How do you grip a surface where aromatic rings and prolines sit among acidic side chains and bare stretches of backbone? A binder has to cover the greasy parts without leaving the polar groups stranded. That is the problem posed by this site on an antitoxin Xre/MbcA/ParS-like toxin-binding domain-containing protein from Gammaproteobacteria.

The target sequence: MMNHVAHRSEHKASDQLNAIFPDVDLLTTSGYFKAVSNGVSGTNLKDIIAVISDRDIFARVMGKDKSNLSKSYRLVKLPALVGDNVIDTVRVYMQASDVYGSLALAKEWLNTPIPALGGEVPLDIMDTPAGRELVRQILRKIEYGEYS

The starting minibinder, 67 residues in three helices: NELAEKIARIVRDLQRFIEKVKEVIAELEPGSRMWRKLMKALKVLLEDLEEFKRMGPEELAEYARRQ

Predicted structure:
């Protein structure tokens, strides 16, 4: 019944990601804080990668080689700062998905050189908190159609 | 003339993304919430693209200094 409204399926990518953390809304400050405080498990990471696929950015925010990401899947908890970086990265994908209506289109944009970033690609700068904040600011400008 | 080539690649890649946005818009019900959101995003993307496409040598040099 409810899931057969195909032209409204744009929510599904954000919903899939937030379902990994079912007791919180990752796009709110309180939800983000609670998710970090609860900790990020290796199983959470595995589920995130299964949805997003962009292994390189997650390896970089974790300080790991891309080929070794799956070794983290068995950890009970990631180190707290690493888990914070992982969740904050997921939050950028969720916001981009809300702006562009799908994870697929969001991923395309995140891999596009952006004039507002001086020609940098968002994925290339998202491994730092400052880079993630710049990307979020640009997404807000795009979403609201501001003067610039 | 590496700056001009870099700007050309940015324009090309941005144009490719813009075309994908247009393809998605074409699949949406005109006037729907998501259609309106993407039309707003498209406007911003097109304005950025046109700014880069119109850059002459002076504008390109100034843009490079901001890097």

All structures here are modeled, so every effect on binding is a prediction rather than a measurement. Each design adds mutations to the template, the best binder so far.

Swap in F17->L and the binder ends up weaker in the prediction. F17, on the binder's first helix, lies against target Y100, E108 and W109. Leucine keeps W109 and picks up target T112, but lets go of Y100 and E108. The smaller, branched side chain probably cannot span this aromatic patch as a flat ring does.

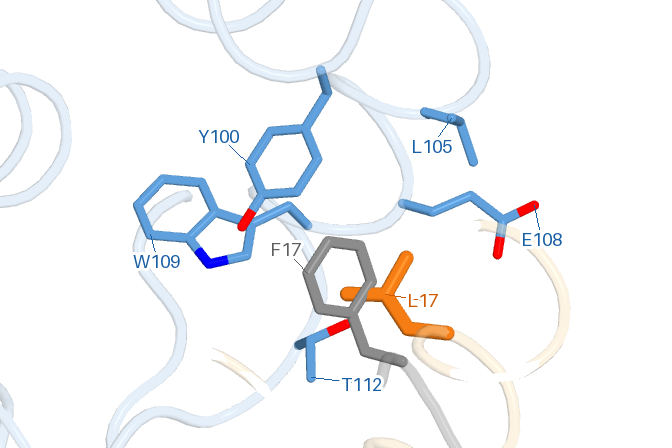
F17->L, with the old side chain in gray, the new one in orange, and target Y100, E108, W109 and T112 in blue. Only one of the repeated predictions is pictured each time, with dashes for its possible hydrogen bonds; the description keeps to bonds found in a majority of the models.

With K20->H and V24->L in place, predicted binding is far weaker than for the template. Further along the first helix, binder K20 forms a salt bridge with target E108, while binder V24 rests on target L105. Histidine is shorter than lysine and mostly uncharged, so it is unlikely to keep that bridge. The variant has no reliable binding pose, however, and either mutation could be responsible.

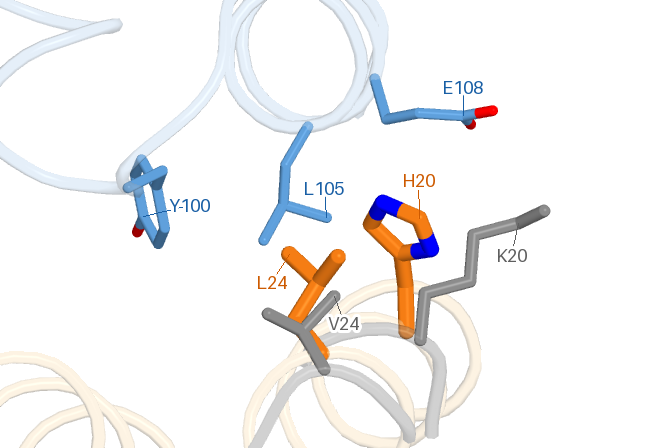
K20->H and V24->L laid onto the template's pose, near target Y100, L105 and E108.

The combination of D13->S, V21->A, V24->L and M34->F hurts modeled binding badly. In the template, binder D13 meets target P113, V21 grazes target Y100, V24 covers target L105, and M34 touches target E10 and G101. Two side chains shrink and two grow, which may spoil the fit, but the model cannot place this binder well enough to show how.

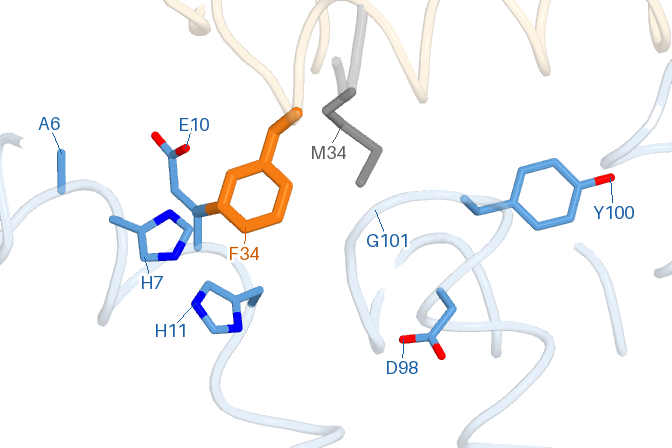
M34->F beside target E10, D98, Y100 and G101.

For L14->D, F17->T, K40->M and Y63->H, computed binding stays about level with the template. The pose, though, is different. Binder position 14 leaves target P115 for a hydrogen bond to Q137 and a salt bridge with K141, and position 17 leaves the aromatic patch for target E133 and L134. Position 40 moves from the edge of target I142 and E143 to G118. Binder H63 lies against target K141, whereas the tyrosine bonded to the P115 backbone. This says little about what the original pose tolerates, and the template stays.

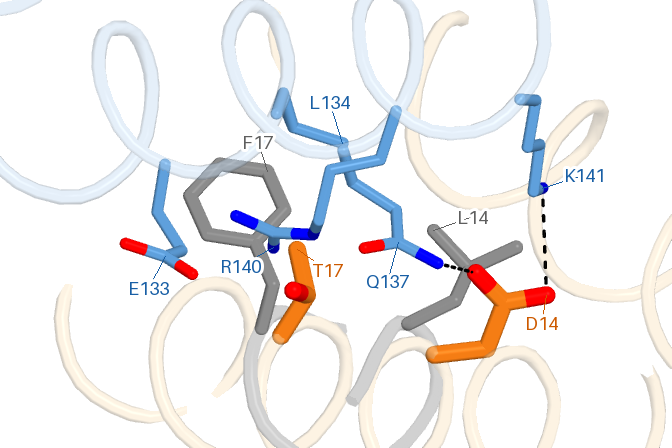
F17->T and L14->D, with the old binder laid onto the new pose, near target E133, L134, Q137 and K141.

With F17->Y, K40->I, F52->Y and Y63->E, the binder is expected to bind far worse. No dependable pose emerges. A hydroxyl at binder position 17 could be awkward to bury against target Y100 and W109, and glutamate at 63 is a poor stand-in for tyrosine's hydrogen bond to the target P115 backbone. The changes at binder 40, near target I142, and 52, on target P115, may also contribute.

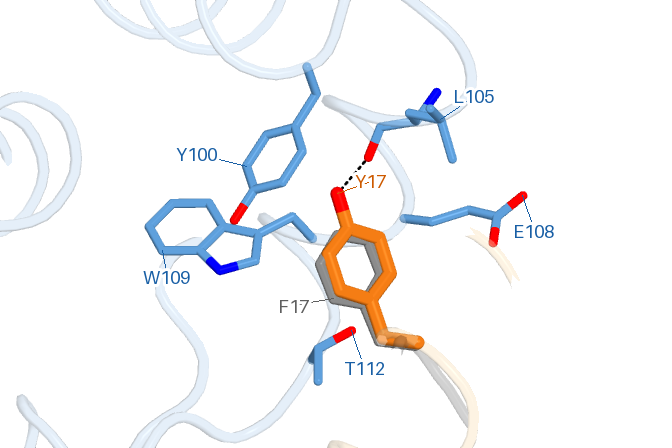
F17->Y among target Y100, L105, E108 and W109.

The outcome of V21->F and A41->Y is a large loss of predicted binding. Both original binder residues graze target Y100, and A41 also grazes target I142. Such light contact can look like spare room, yet with two added rings the model finds no convincing complex. Small residues here may be what lets the helices sit close to the target.

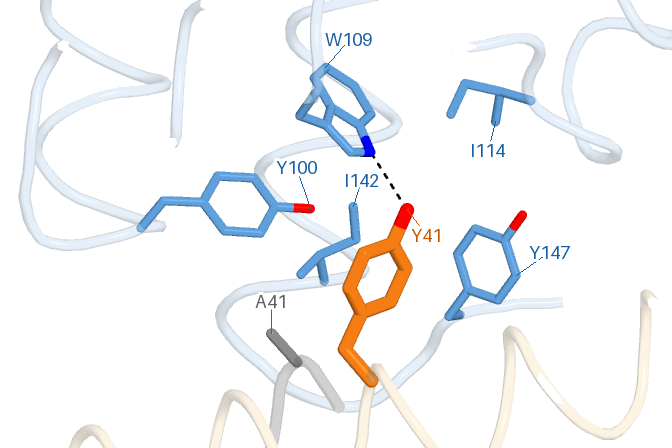
A41->Y beside target Y100, W109, I114 and I142.

Swap in I10->M, F17->W, M34->Y and F52->Y and the modeled binder ends up much weaker. In the template, binder I10 and F52 cover the target loop carrying P113, P115 and G119, F17 sits on the aromatic patch, and M34 reaches target G101. Tryptophan may be too bulky for the patch, but with four mutations and an uncertain pose, the cause stays open.

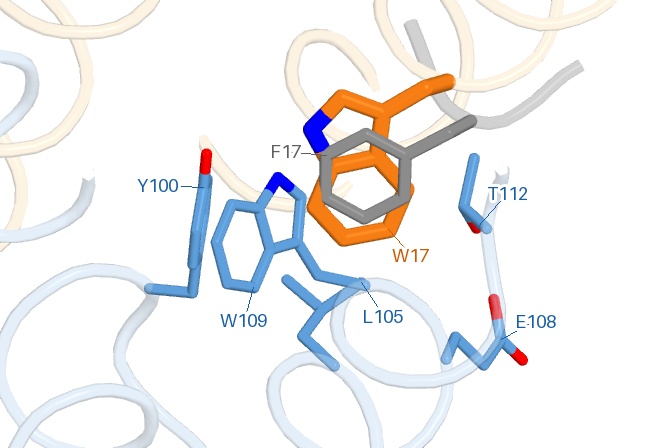
F17->W among target Y100, L105, E108 and W109.

With K40->T in place, predicted binding is stronger than for the template. On the binder's second helix, lysine only skims target I142 and E143, whereas threonine settles against target Y144. A short, branched side chain can offer a methyl group for packing and has less flexibility to lose on binding, which plausibly explains the gain. This design becomes the template.

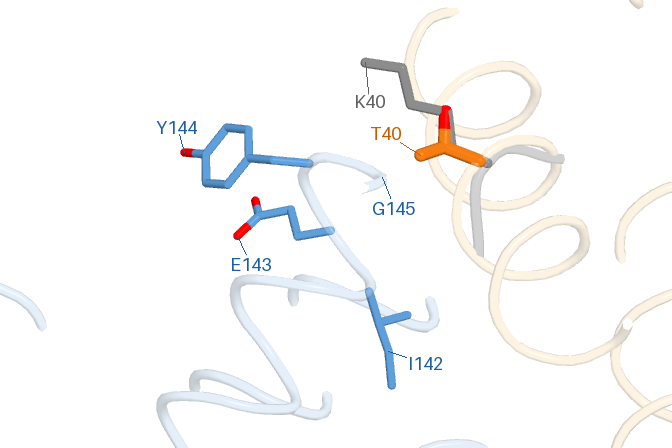
K40->T beside target I142, E143, Y144 and G145.

The pair I10->V and K43->F helps modeled binding. Binder V10 keeps isoleucine's contacts with target P113 and G119, while F43 gives up lysine's hydrogen bond to target Y147 and finds no lasting partner in this model. Elsewhere, binder K6 gains contact with target G119 and a salt bridge to E120, and binder Q67 leaves target G118. The smaller valine may let the first helix settle closer to the loop, though neither mutation is tested alone. Both join the template.

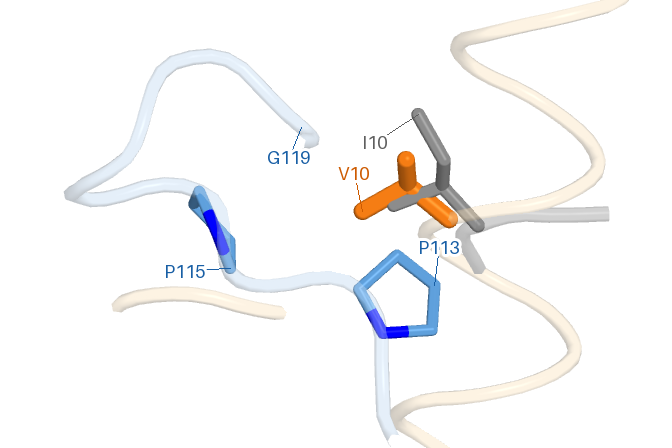
I10->V beside target P113, P115 and G119.

For K20->L, computed binding deteriorates sharply. Leucine can mimic the greasy stem of lysine, but it has no charge to pair with target E108, and the binder no longer takes up a well-defined position. Because this mutation comes alone, it shows that the model depends on binder K20, most likely for its salt bridge.

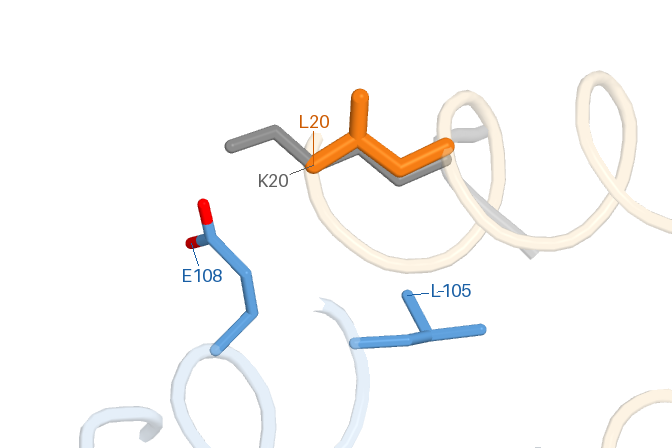
K20->L laid onto the template's pose, near target L105 and E108.

With F17->D, K37->R, L38->F and A41->S, the binder is expected to bind much worse. In the template, binder F17 and L38 both press on target Y100, with A41 at its edge. Binder K37 bonds to the target D98 backbone and pairs with target E143. Aspartate at 17 would put a negative charge on a greasy patch beside target E108, making it a natural suspect, but there is no trustworthy pose to confirm that.

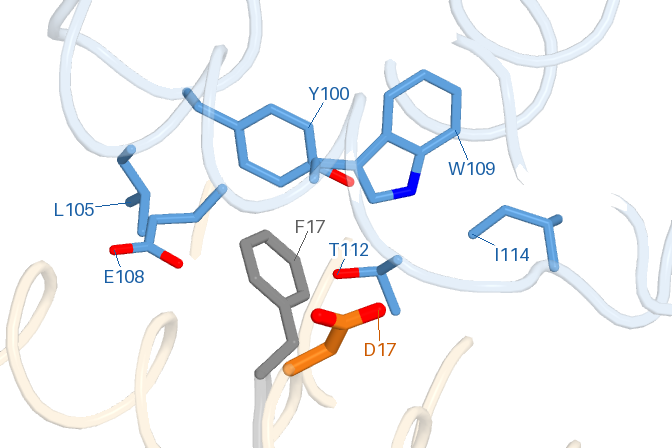
F17->D laid onto the template's pose, among target Y100, L105, E108 and W109.

The outcome of K6->R and K20->L is a large loss of modeled binding, with no settled pose. Arginine keeps the charge that binder K6 offers target E120, while leucine again removes the partner of target E108. Since K20->L causes a similar drop alone, it is probably enough to explain this one.

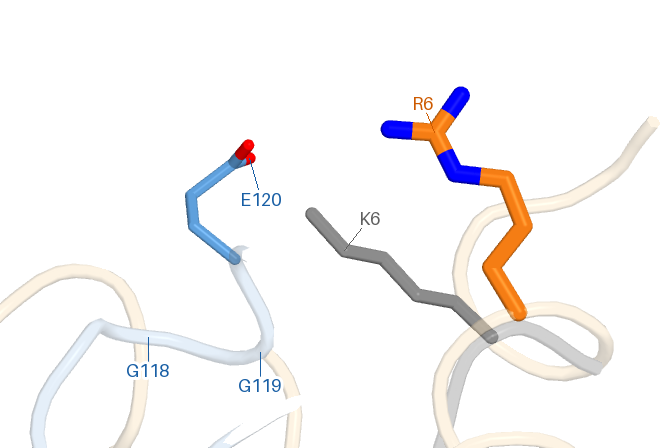
K6->R laid onto the template's pose, near target G118, G119 and E120.

Swap in R9->V, K20->L, D48->M and Y63->S and the binder ends up far weaker in the prediction. In the template, binder R9 brushes target P113, D48 rests on target P115, and Y63 now bonds to the target G118 backbone. The model cannot place the variant reliably, and the missing K20 salt bridge probably masks whatever the other three mutations do.

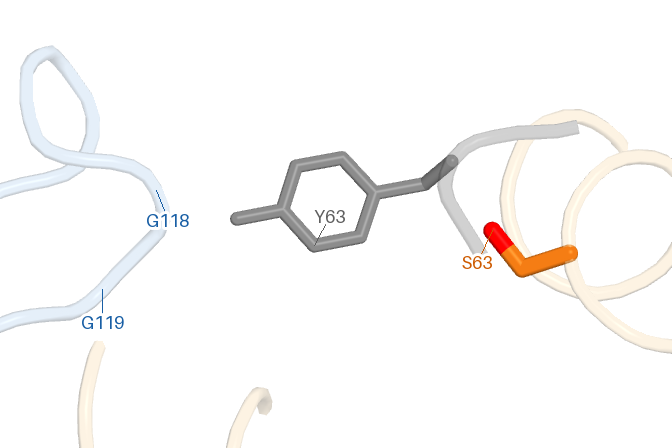
Y63->S laid onto the template's pose, near target G118 and G119.

With R9->Y, D13->Q, M34->Q and F52->Y in place, predicted binding is stronger than for the template. Binder Y9 lies against target P113, which arginine only brushed, and aromatic rings often pair well with proline. Binder Q34 keeps methionine's contact with target G101 and adds a hydrogen bond to the V99 backbone. Binder Q13 and Y52 stay on target P113 and P115, while binder Y63 loses its packing against target G118. The changes at 9 and 34 offer the likeliest explanation, but none is isolated, and all four enter the template.

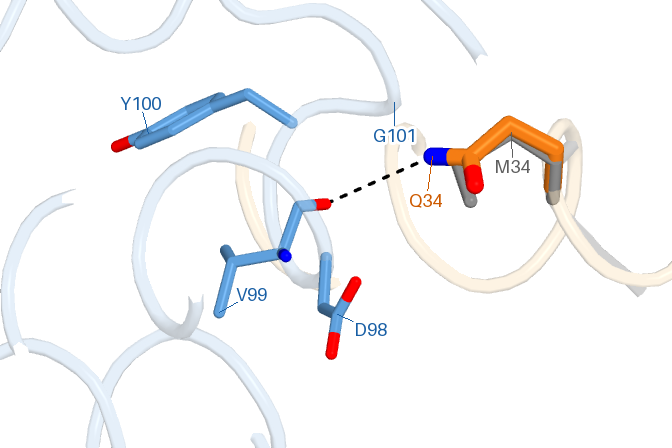
M34->Q beside target D98, V99, Y100 and G101.

The pair K6->R and I7->V is neutral for modeled binding. Arginine trades lysine's packing against target G119 for a hydrogen bond to its backbone, apparently an even exchange. Binder position 7 makes no consistent contact with the target in either form. The template is unchanged.

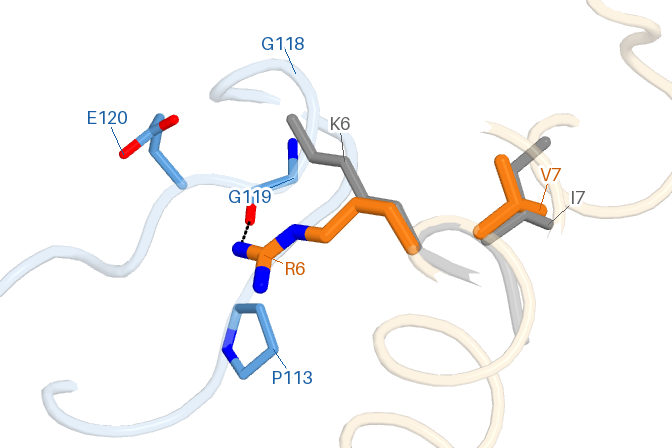
K6->R and I7->V near target P113, G118, G119 and E120.

For V10->N and Y52->F, computed binding remains about the same. Binder N10 keeps target P113 but loses G119, while binder F52 spreads from target P115 onto P113, I114 and G119. Binder L14 shifts from target P115 to T112, binder E51 picks up P115, and binder K6 and Y9 lose their hold on the loop. The gains and losses seem to cancel, and neither mutation is kept.

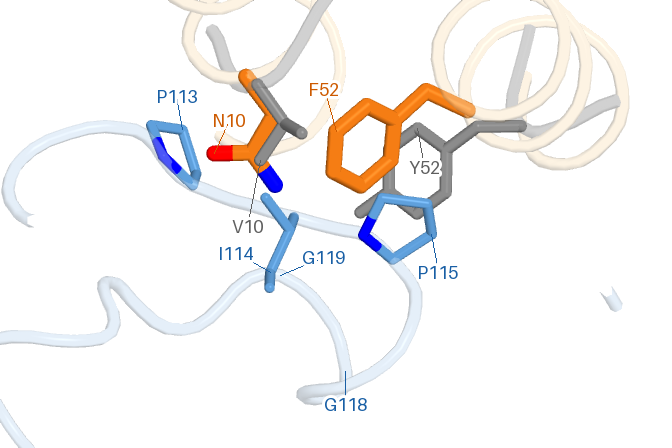
Y52->F and V10->N beside target P113, I114, P115 and G119.

With E29->P, the binder is expected to bind about as well as the template. Position 29 sits in a binder loop, where neither residue steadily touches the target and proline is more easily accommodated than within a helix. A hydrogen bond appears between binder Q67 and target S148 without a clear benefit, so the template stays.

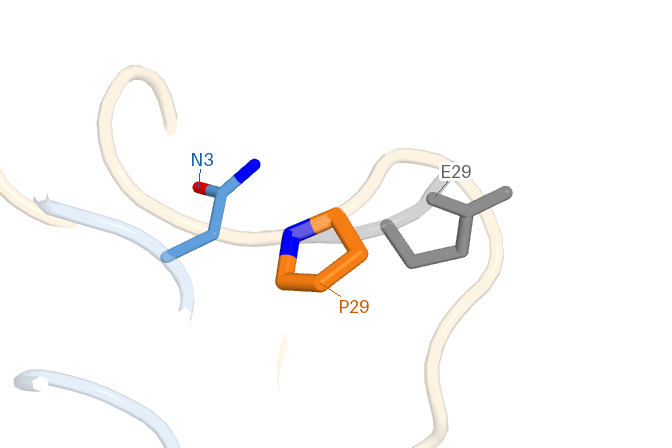
E29->P shown with target N3.

The outcome of F17->E, V24->L, K37->I and F43->Y is a large loss of predicted binding. Glutamate would bring a negative charge to the aromatic patch beside target E108, and isoleucine's side chain cannot bond to the target D98 backbone as lysine's can. Binder V24, on target L105, and F43, which in this template lies on target Y147, both grow. No credible pose remains to separate these effects.

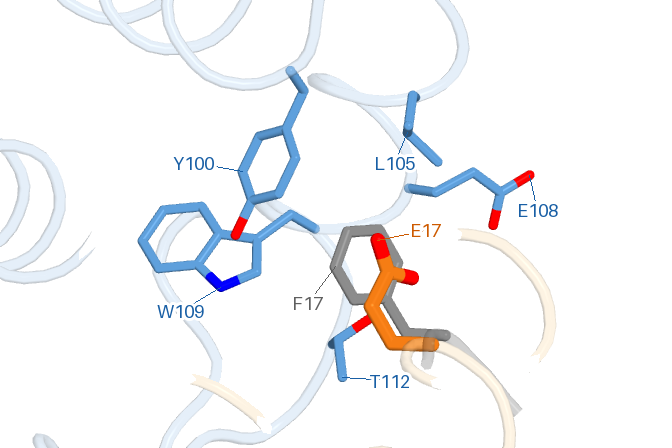
F17->E laid onto the template's pose, among target Y100, L105, E108 and W109.

The best design overall carries R9->Y, I10->V, D13->Q, M34->Q, K40->T, K43->F and F52->Y. It is predicted to bind far better than the starting binder, and its interface is modeled with confidence.

Its sequence: NELAEKIAYVVRQLQRFIEKVKEVIAELEPGSRQWRKLMTALFVLLEDLEEYKRMGPEELAEYARRQ

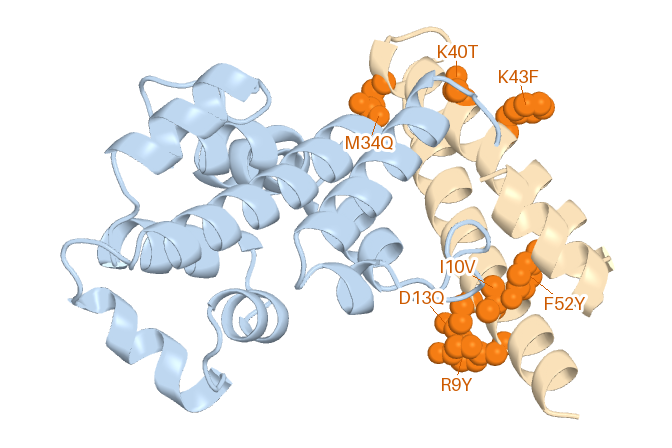
The final complex, with the target in pale blue, the binder in pale orange, and the side chains that differ from the start as orange spheres.

So what does this target want? In this pose, the predictions favor two anchors on the binder's first helix: phenylalanine at 17, across target Y100, L105, E108 and W109, and lysine at 20, paired with target E108. Modest hydrophobic residues surround them, with binder V21 and V24 on target L105 and binder L38 on target Y100. The target's proline loop is covered by binder Y9, V10 and Q13 at P113, and by binder L14, D48 and Y52 at P115. There is some freedom along this loop, where the models tolerate binder R6, or N10 together with F52.

On the second helix, the predictions favor threonine over lysine at 40. The best design also offers hydrogen bond donors, Q34 and K37, to the target backbone at V99 and D98, and lays binder F43, V44 and E47 along the target stretch from I142 to Y147. The clearest things to avoid are leucine at 20 and leucine at 17. Acids or larger rings at 17, leucine at 24, and aromatic rings at 21 and 41 also deserve caution: they appear only alongside other mutations, but every design carrying them is predicted to bind far worse.